# A helical minibinder at the aromatic patch of a DUF3939 protein

A phenylalanine, flanked by a tyrosine and a histidine, marked the site on the target, a DUF3939 domain-containing protein from Planococcaceae. Every statement about binding here was inferred from predicted structures, and nothing was measured.

Target sequence: MNEQQKDIEEFIKVIKEDLMEIYKVSDKQAISVLNDFKLRELIDKHGELVAHYPSQELAKMAYEKKRPVLKLNPNNKLEQEAAEEYIGLLISEIKARYQLSDEETVNLMIDSRFVELFQEDPYFYFHYQPEVVAEQIYNSKR

Starting minibinder, 77 residues: SRAVDFYADLLRFLSLVQDGFYSDDEIVLIIARSFKKEYEELTDKGLMTDTQKKRIDRLMVKLEGVIAESEEKIENQ

Here is the predicted structure of the unmutated complex.
């Protein structure tokens, strides 16, 4: 087990202990709750986001079965405005940096699977400046 | 960068608050104050570009509202 894996296991252990203490459940019950929550998958995919939560809050999320929302909520105006802003910045960067038309830019974003991937996990992309994502999209077709 | 990560994390927190993810006002307040402290450090160290600051400052208005609302709810318990 490497150092990063040890850190993850220790983090999961603390969350489990908090869950047991807060909700007065057994070790087996806490393990079942965390497995149903898919905590390891969440840490593996979104470790930096998860690490900003106190372990007690992650325990509460797992017990209450309220996962952090990774997809955009269409009724959340804050998220919709942020997504529209990000997409606009990304399109502008691609057009300016690679001298592409609107149509060429949209086709590139579709062909690189950016549109699909952004809809599945927009918060992954919010951790990157649009300039970085523009380069990745362009290079994916070369 | 530290500012880009801060923006994404703050947006996520505010979105979760808006969606009713958190049931405990004291937990919300603790997290919100932690974001405010981080914002102050980013400001003090000059770690935000002008564009980043504009985007973050719009979220900070909402964060201040969350802090005030949570404090009021706790005081009325």
């Amino acid at each position: 087990m490497n150092e990063q894996q040890k850190d993850i296991e220790e983090f999961i252990k603390v969350i489990k202990e908090d869950l047991m203490e807060i909700y007065k459940v057994s070790d087996k019950q806490a393990i079942s709750v965390l497995n149903d929550f898919k905590l390891r998958e969440l840490i593996d995919k979104h470790g930096e986001l998860v690490a900003h939560y106190p372990s007690q809050e992650l325990a509460k999320m797992a017990y209450e079965k309220k996962r952090p929302v990774l997809k955009l909520n269409p009724n959340n105006k804050l998220e919709q405005e942020a997504a529209e802003e990000y997409i606009g910045l990304l399109i502008s960067e691609i057009k300016a940096r690679y001298q592409l038309s609107d149509e060429e830019t949209v086709n590139l974003m579709i062909d690189s699977r950016f549109v699909e991937l952004f809809q599945e996990d927009p918060y992954f992309y919010f951790h990157y400046q649009p300039e970085v994502v523009a380069e990745q999209i362009y290079n994916s077709k070369r | 960068s530290r500012a880009v990560d801060f923006y994404a994390d703050l947006l996520r927190f505010l979105s979760l608050v808006q969606d009713g993810f958190y049931s405990d006002d004291e937990i919300v307040l603790i997290i919100a104050r932690s974001f405010k402290k981080e914002y102050e450090e980013l400001t003090d160290k000059g770690l935000m570009t002008d564009t980043q600051k504009k985007r973050i400052d719009r979220l900070m208005v909402k964060l201040e509202g969350v802090i005030a609302e949570s404090e009021e709810k706790i005081e009325n318990q």

The binder's first helix ran across the target's F126, Y123 and H127 toward N73 and N76, while its third helix met the target's L78, E85 and L89. Each variant introduced replacements into the parent sequence, the best binder design up to that point.

## The first helix and the surface around target F126

The first variant was L11V+Q52L. Binder L11 had rested against target L78, A82, Y123 and F126, while Q52, in the third helix, grazed target Q129. Predicted affinity fell, and no reliable pose emerged. Valine may have been too short for this hydrophobic surface, although its effect was not isolated.

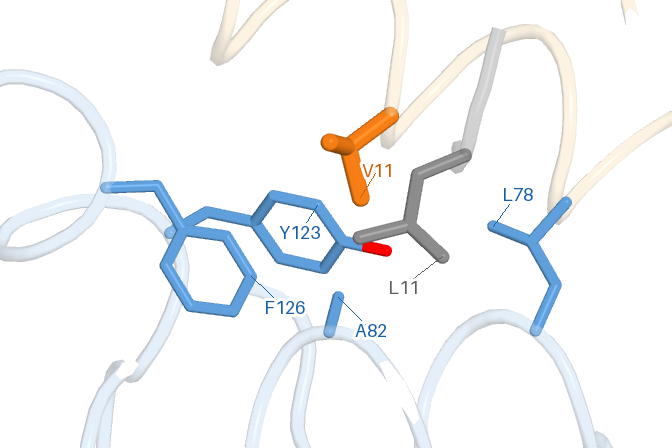
L11V beside target L78, A82, Y123 and F126, with the old side chain gray, the new one orange and target residues blue. Throughout, dashed lines are the polar contacts of just the one model drawn; only those that persist from model to model count as bonds in the text.

D9G+L11N+L59M changed the same leucine, along with residues that brushed target H127 (D9) and L78 (L59). The modelled interaction got weaker, and the binder could not be placed with confidence. Burying a polar amide and putting glycine in a helix were both plausible costs.

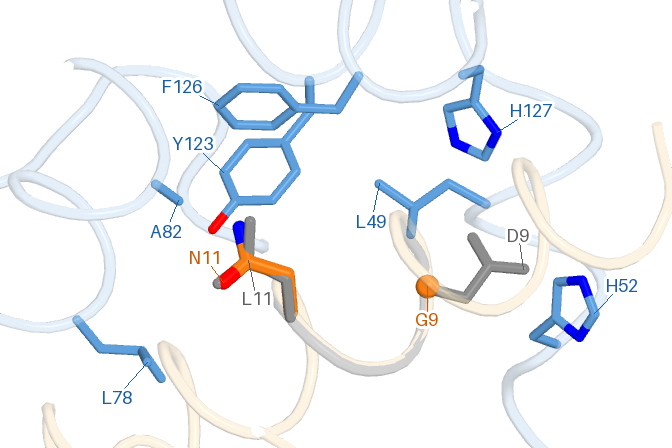
L11N and D9G on the parent's pose, near target L78, Y123, F126 and H127.

In V4E+L11F+L14I+I31Q, the leucine changed together with V4, which lay against target H127, Y128 and Q129, and L14, which met target L78. I31, in the second helix, had no steady partner. Predicted affinity was lower. With no dependable pose, the added charge and the altered hydrophobic shapes all remained suspects.

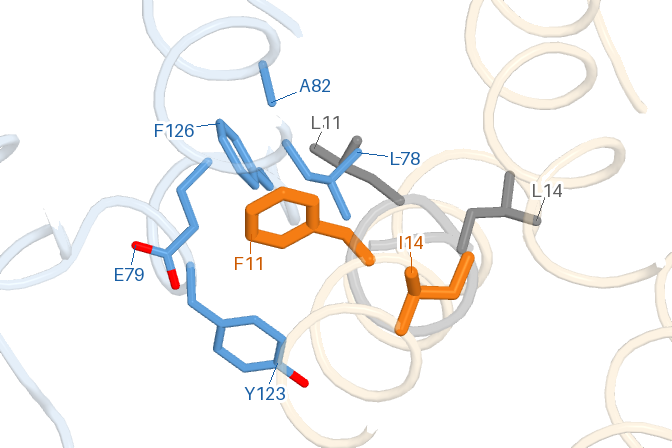
L11F and L14I with target L78, E79, A82, Y123 and F126.

D5R+F21K replaced an aspartate hydrogen-bonded to target H127 and a loop phenylalanine lying against target K66 and R67. Predicted affinity dropped, and the geometry became uncertain. A new positive charge near those basic residues may have been repelled.

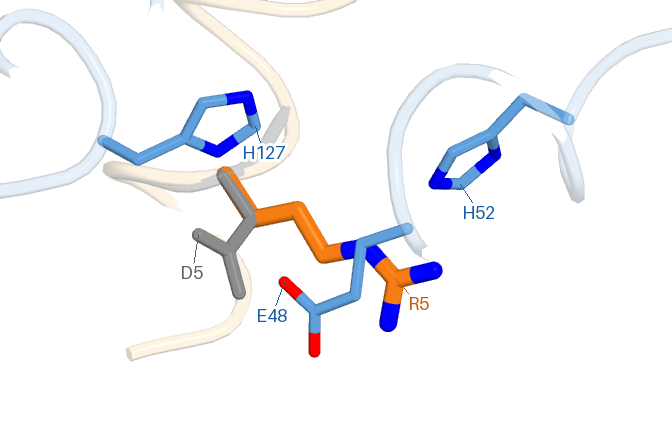
D5R on the parent's pose, with target E48, H52 and H127.

D5Y+L11M+L14M altered that same aspartate and both first-helix leucines touching target L78. The result was a weaker modelled interaction with no settled pose. Flexible methionines may have fitted less well than leucines, or tyrosine may have disturbed the bond to target H127.

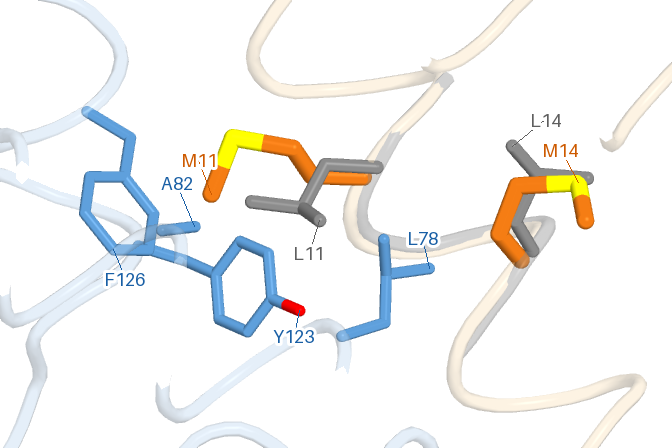
L11M and L14M on the parent's pose, with target L78, A82, Y123 and F126.

Y7W enlarged a first-helix ring that had only skimmed target A82 and E85. Predicted affinity rose, and the variant became the parent sequence. In a shifted pose, W7 nestled against target A82 and F126, suggesting that the broader indole reached nonpolar surface that tyrosine had left uncovered.

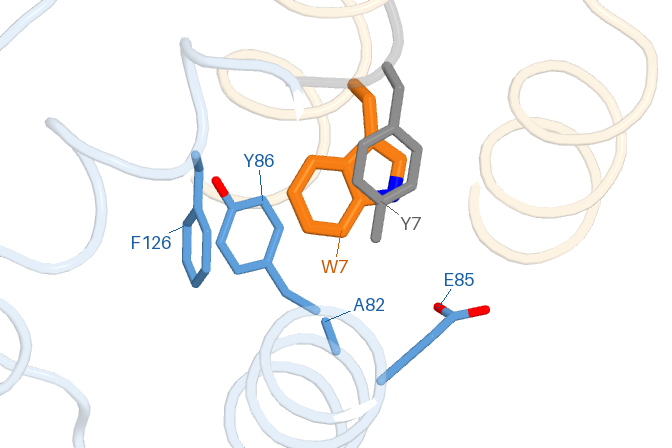
Y7W with target A82, E85, Y86 and F126.

## Along the first helix to the target's asparagine loop

V4I+D19P changed both ends of the helix, where V4 touched target H127, Y128 and Q129, and D19 hydrogen-bonded to target N73 and N76. Predicted affinity fell sharply, leaving no credible pose. Proline distorts helices and lacks a polar side chain, making it the likelier cause, though isoleucine may have contributed.

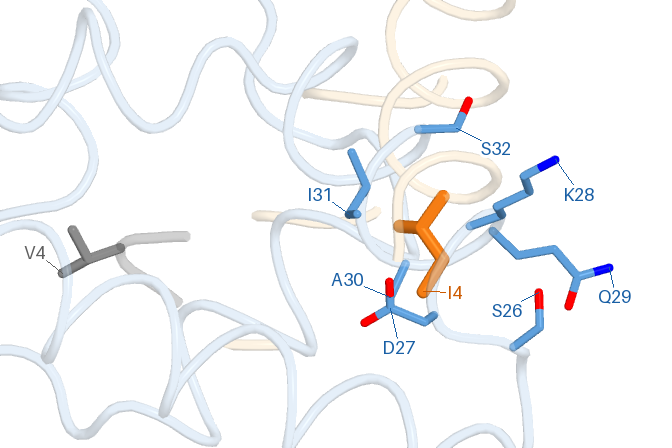
V4I on the parent's pose, with target residues S26 through S32.

L11Y+Q18E replaced the leucine facing target Y123 and F126 and a glutamine hydrogen-bonded to target N76. The modelled interaction became much weaker, and its arrangement was unresolved. Tyrosine may have crowded the aromatic patch, while glutamate brought more negative charge toward the region of target E79.

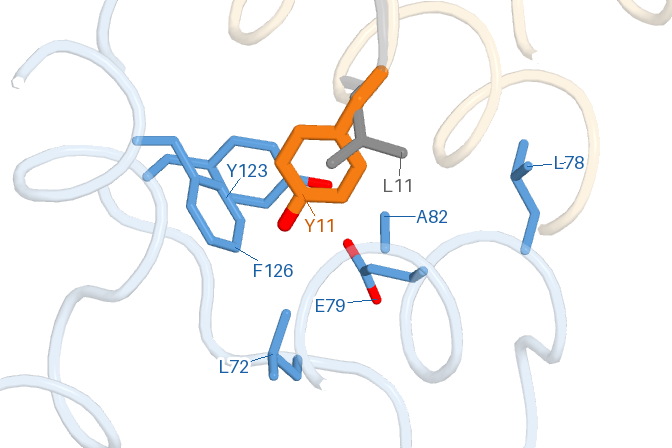
L11Y on the parent's pose, among target L78, A82, Y123 and F126.

S15Y exchanged a serine that touched target E79 and hydrogen-bonded to target Y123 and, through its backbone, to target N76. Predicted affinity was far lower, with no trustworthy pose. The position probably had too little room for a ring.

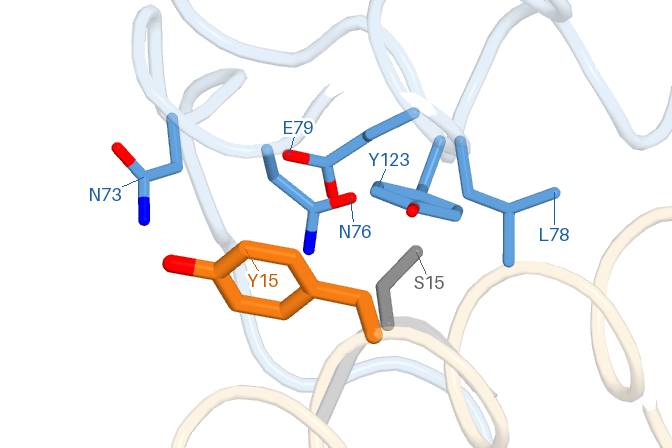
S15Y on the parent's pose, with target N73, N76, L78, E79 and Y123.

## The third helix and the rim of the site

Q52N+K62L altered a glutamine grazing target Q129 and a lysine lying against target L78. The modelled interaction got stronger, and both replacements were kept. N52 hydrogen-bonded to target Q129, and L62 retained the contact with target L78. As the pose shifted, binder W7 traded target A82 for Y86, and binder R12 engaged target R67. The new bond, the nonpolar pairing or the repositioning could each have helped.

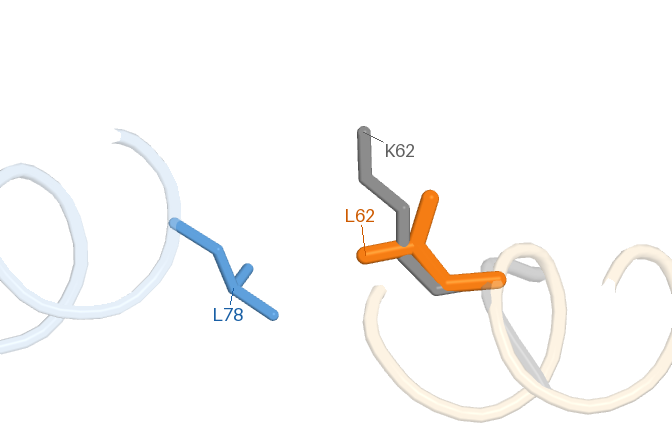
K62L beside target L78, with the old binder laid onto the new pose.

L11F+R12Y put rings in place of the central leucine and an arginine that bonded to the backbone of target R67 and P68 and leaned on target R67 and Y123. Predicted affinity fell steeply, and no convincing complex formed. Crowding and the loss of arginine's hydrogen bonds were possible reasons.

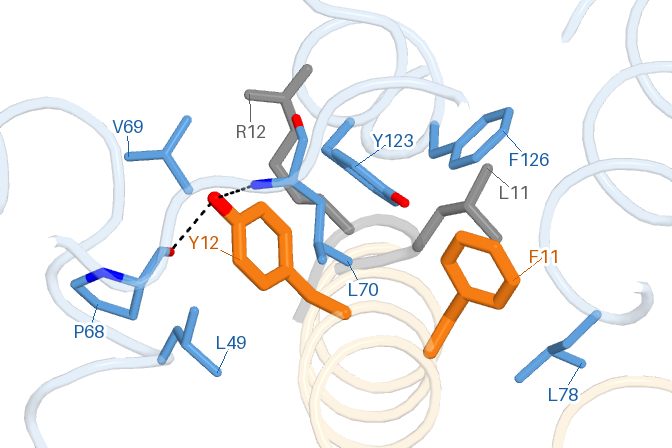
R12Y and L11F with target P68, L70, L78, Y123 and F126.

R12A+I31K+R58K changed that arginine, an isoleucine just reaching target M61, and a third-helix arginine paired with target E85. Predicted affinity was higher, and all three entered the parent sequence. In a shifted pose, A12 still touched target Y123, K58 preserved the salt bridge, and K31 met target Y63 and bonded to its backbone. Binder L16 and F21 also reached target K65. The bonds of R12 were thus dispensable here, which pointed toward bulk as the previous variant's problem.

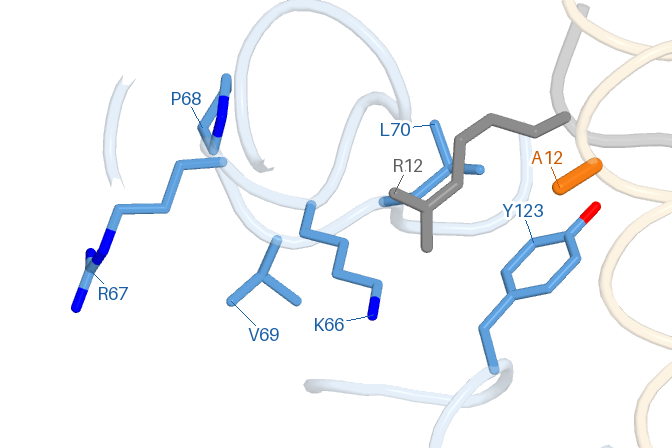
R12A with target R67, P68, L70 and Y123.

## From target H127 across to L78

D5Q replaced the aspartate hydrogen-bonded to target H127. The modelled interaction weakened. Q5 bonded to that histidine's backbone, while binder L16 and F21 lost their contacts with target K65. The shorter, charged aspartate apparently suited the histidine better.

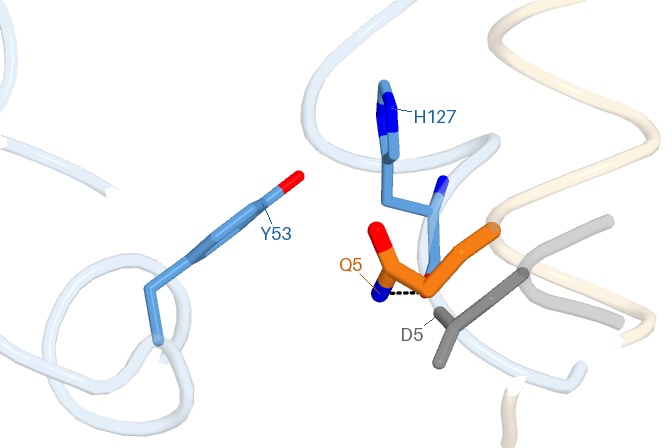
D5Q with target Y53 and H127.

A8S+L11V changed an alanine set against target F126 and H127 and the leucine spanning target L78, A82, Y123 and F126. A large fall in predicted affinity followed. S8 added a hydrogen bond to target H127, but V11 no longer reached target L78 or F126, and peripheral bonds to target Q29 and S32 disappeared. The added bond seemingly could not offset these losses.

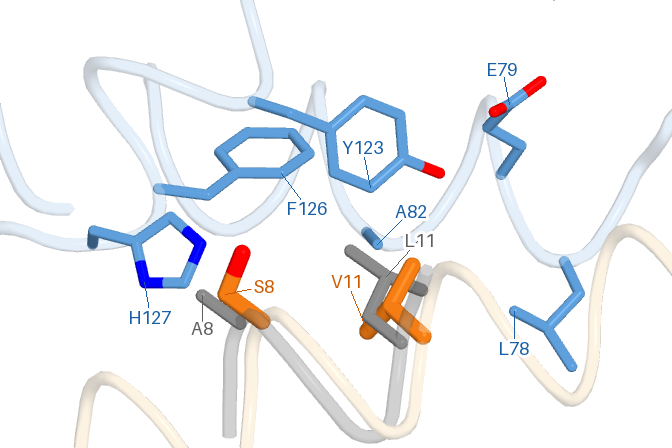
L11V and A8S with target L78, A82, Y123, F126 and H127.

S15V+L62A replaced the serine beside target N76 and E79 and the third-helix leucine on target L78. Predicted affinity rose, and the pair was carried forward. V15 fitted against target N76 and E79. Although A62 scarcely reached target L78, binder L14 regained that contact, W7 recovered target A82, and Q18 bonded to target N76. Compact valine may have filled a space too small for tyrosine, or the smaller A62 may have let the helices settle.

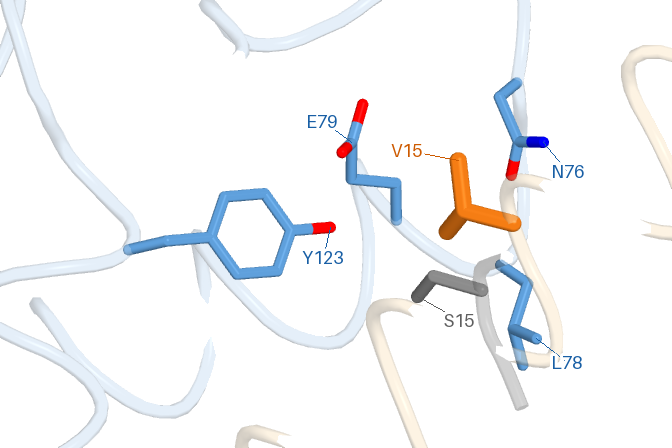
S15V with target N76, L78, E79 and Y123.

## The asparagine loop and the flanking helices

L14P+D19E+R55P altered the partners of target L78 (L14), N73 and N76 (D19), and L89 (R55). The modelled interaction was far weaker, without a reliable pose. Prolines within both contacting helices probably disrupted the backbone, masking any effect of the glutamate.

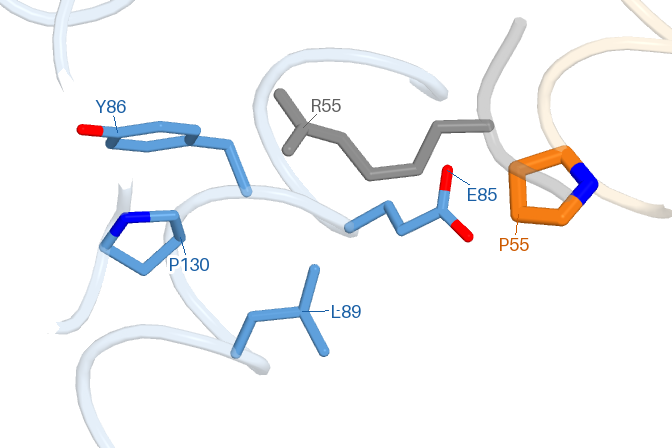
R55P on the parent's pose, with target E85, Y86, L89 and P130.

D19E+I27D+I30A+S34F lengthened the same asparagine-bound aspartate and changed second-helix residues that had no steady target contact. Predicted affinity was higher, giving a new parent sequence. E19 kept the hydrogen bonds to target N73 and N76 and also lay against N73, despite approaching the like charge of target E79. Its reach may have helped. The other replacements still made no steady contact, so any part they played was unexplained.

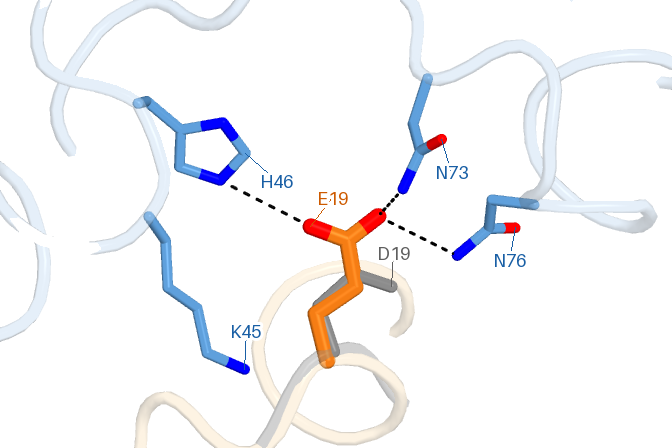
D19E with target K45, H46, N73 and N76, the old binder laid onto the new pose.

L11P+E19N+F21Y replaced that glutamate, the leucine then touching target A82, Y123 and F126, and a loop residue by then without a steady partner. Predicted affinity dropped greatly, and the binder's placement was uncertain. Proline probably damaged both the first helix and its central hydrophobic contact.

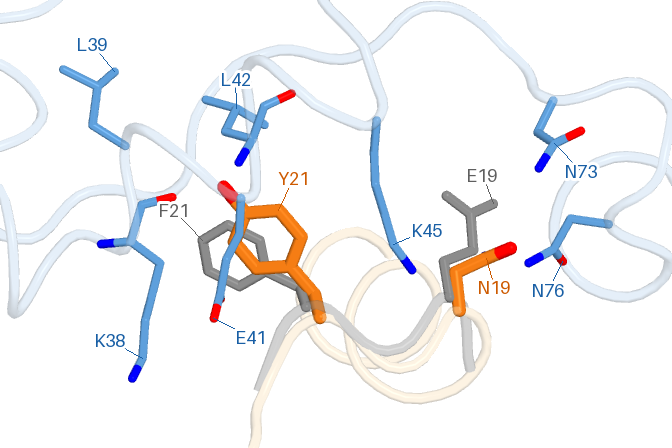
F21Y and E19N on the parent's pose, with target L42, K45, N73 and N76.

A8L+A12V+V15D+R55H changed the residues lying against target F126 and H127 (A8), Y123 (A12), N76 and E79 (V15), and L89 (R55). The modelled interaction got much weaker and yielded no dependable geometry. Larger side chains may have crowded the aromatic patch, and target E79 may have repelled the new aspartate.

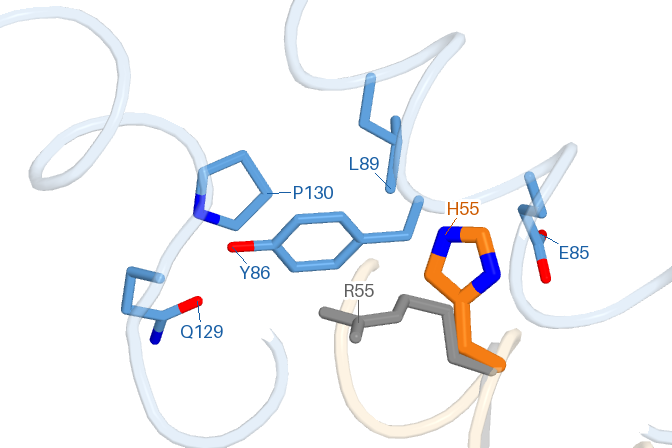
R55H on the parent's pose, with target E85, Y86, L89, Q129 and P130.

## The interface as a whole

The best design carried Y7W+R12A+S15V+D19E+I27D+I30A+I31K+S34F+Q52N+R58K+K62A. Its predicted affinity was far higher than that of the starting binder, and its interface was modelled with confidence.

Final sequence: SRAVDFWADLLAFLVLVQEGFYSDDEDVLAKARFFKKEYEELTDKGLMTDTNKKRIDKLMVALEGVIAESEEKIENQ

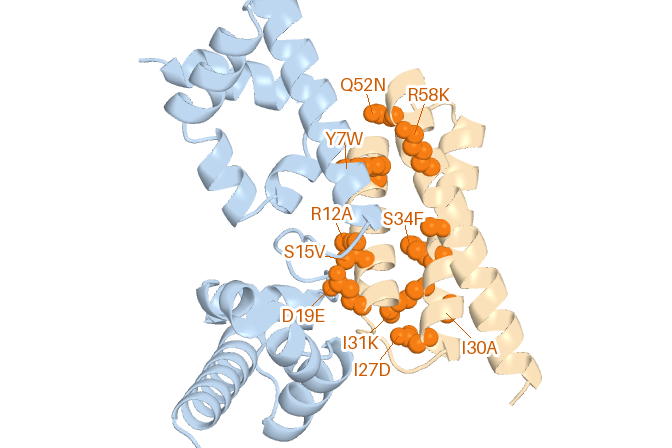
The final complex, with the target pale blue, the binder pale orange and side chains that differ from the start as orange spheres.

The predictions favored an unbroken first helix presenting a closely fitted nonpolar face to target A82, Y86, Y123 and F126. That face had tryptophan at binder position 7, the only gain traced to a single replacement, small alanines at 8 and 12, and leucine at 11. Every variant lacking L11 had lower predicted affinity, though each also carried other changes. Binder V4, L14 and V15 extended the face toward target Y128, L78 and N76, respectively.

At the edges, the predictions favored polar partners: binder D5 for target H127, Q18 and E19 for the target's asparagine loop, and a basic residue at 58 for target E85. Binder T51 and R55 covered target L89, and L59 met target L78. They disfavored a ring at position 15 and glutamine at 5 and, on the less certain evidence of combined replacements, prolines in the contacting helices, added bulk at 8 or 11, a ring at 12, and negative charge at 15.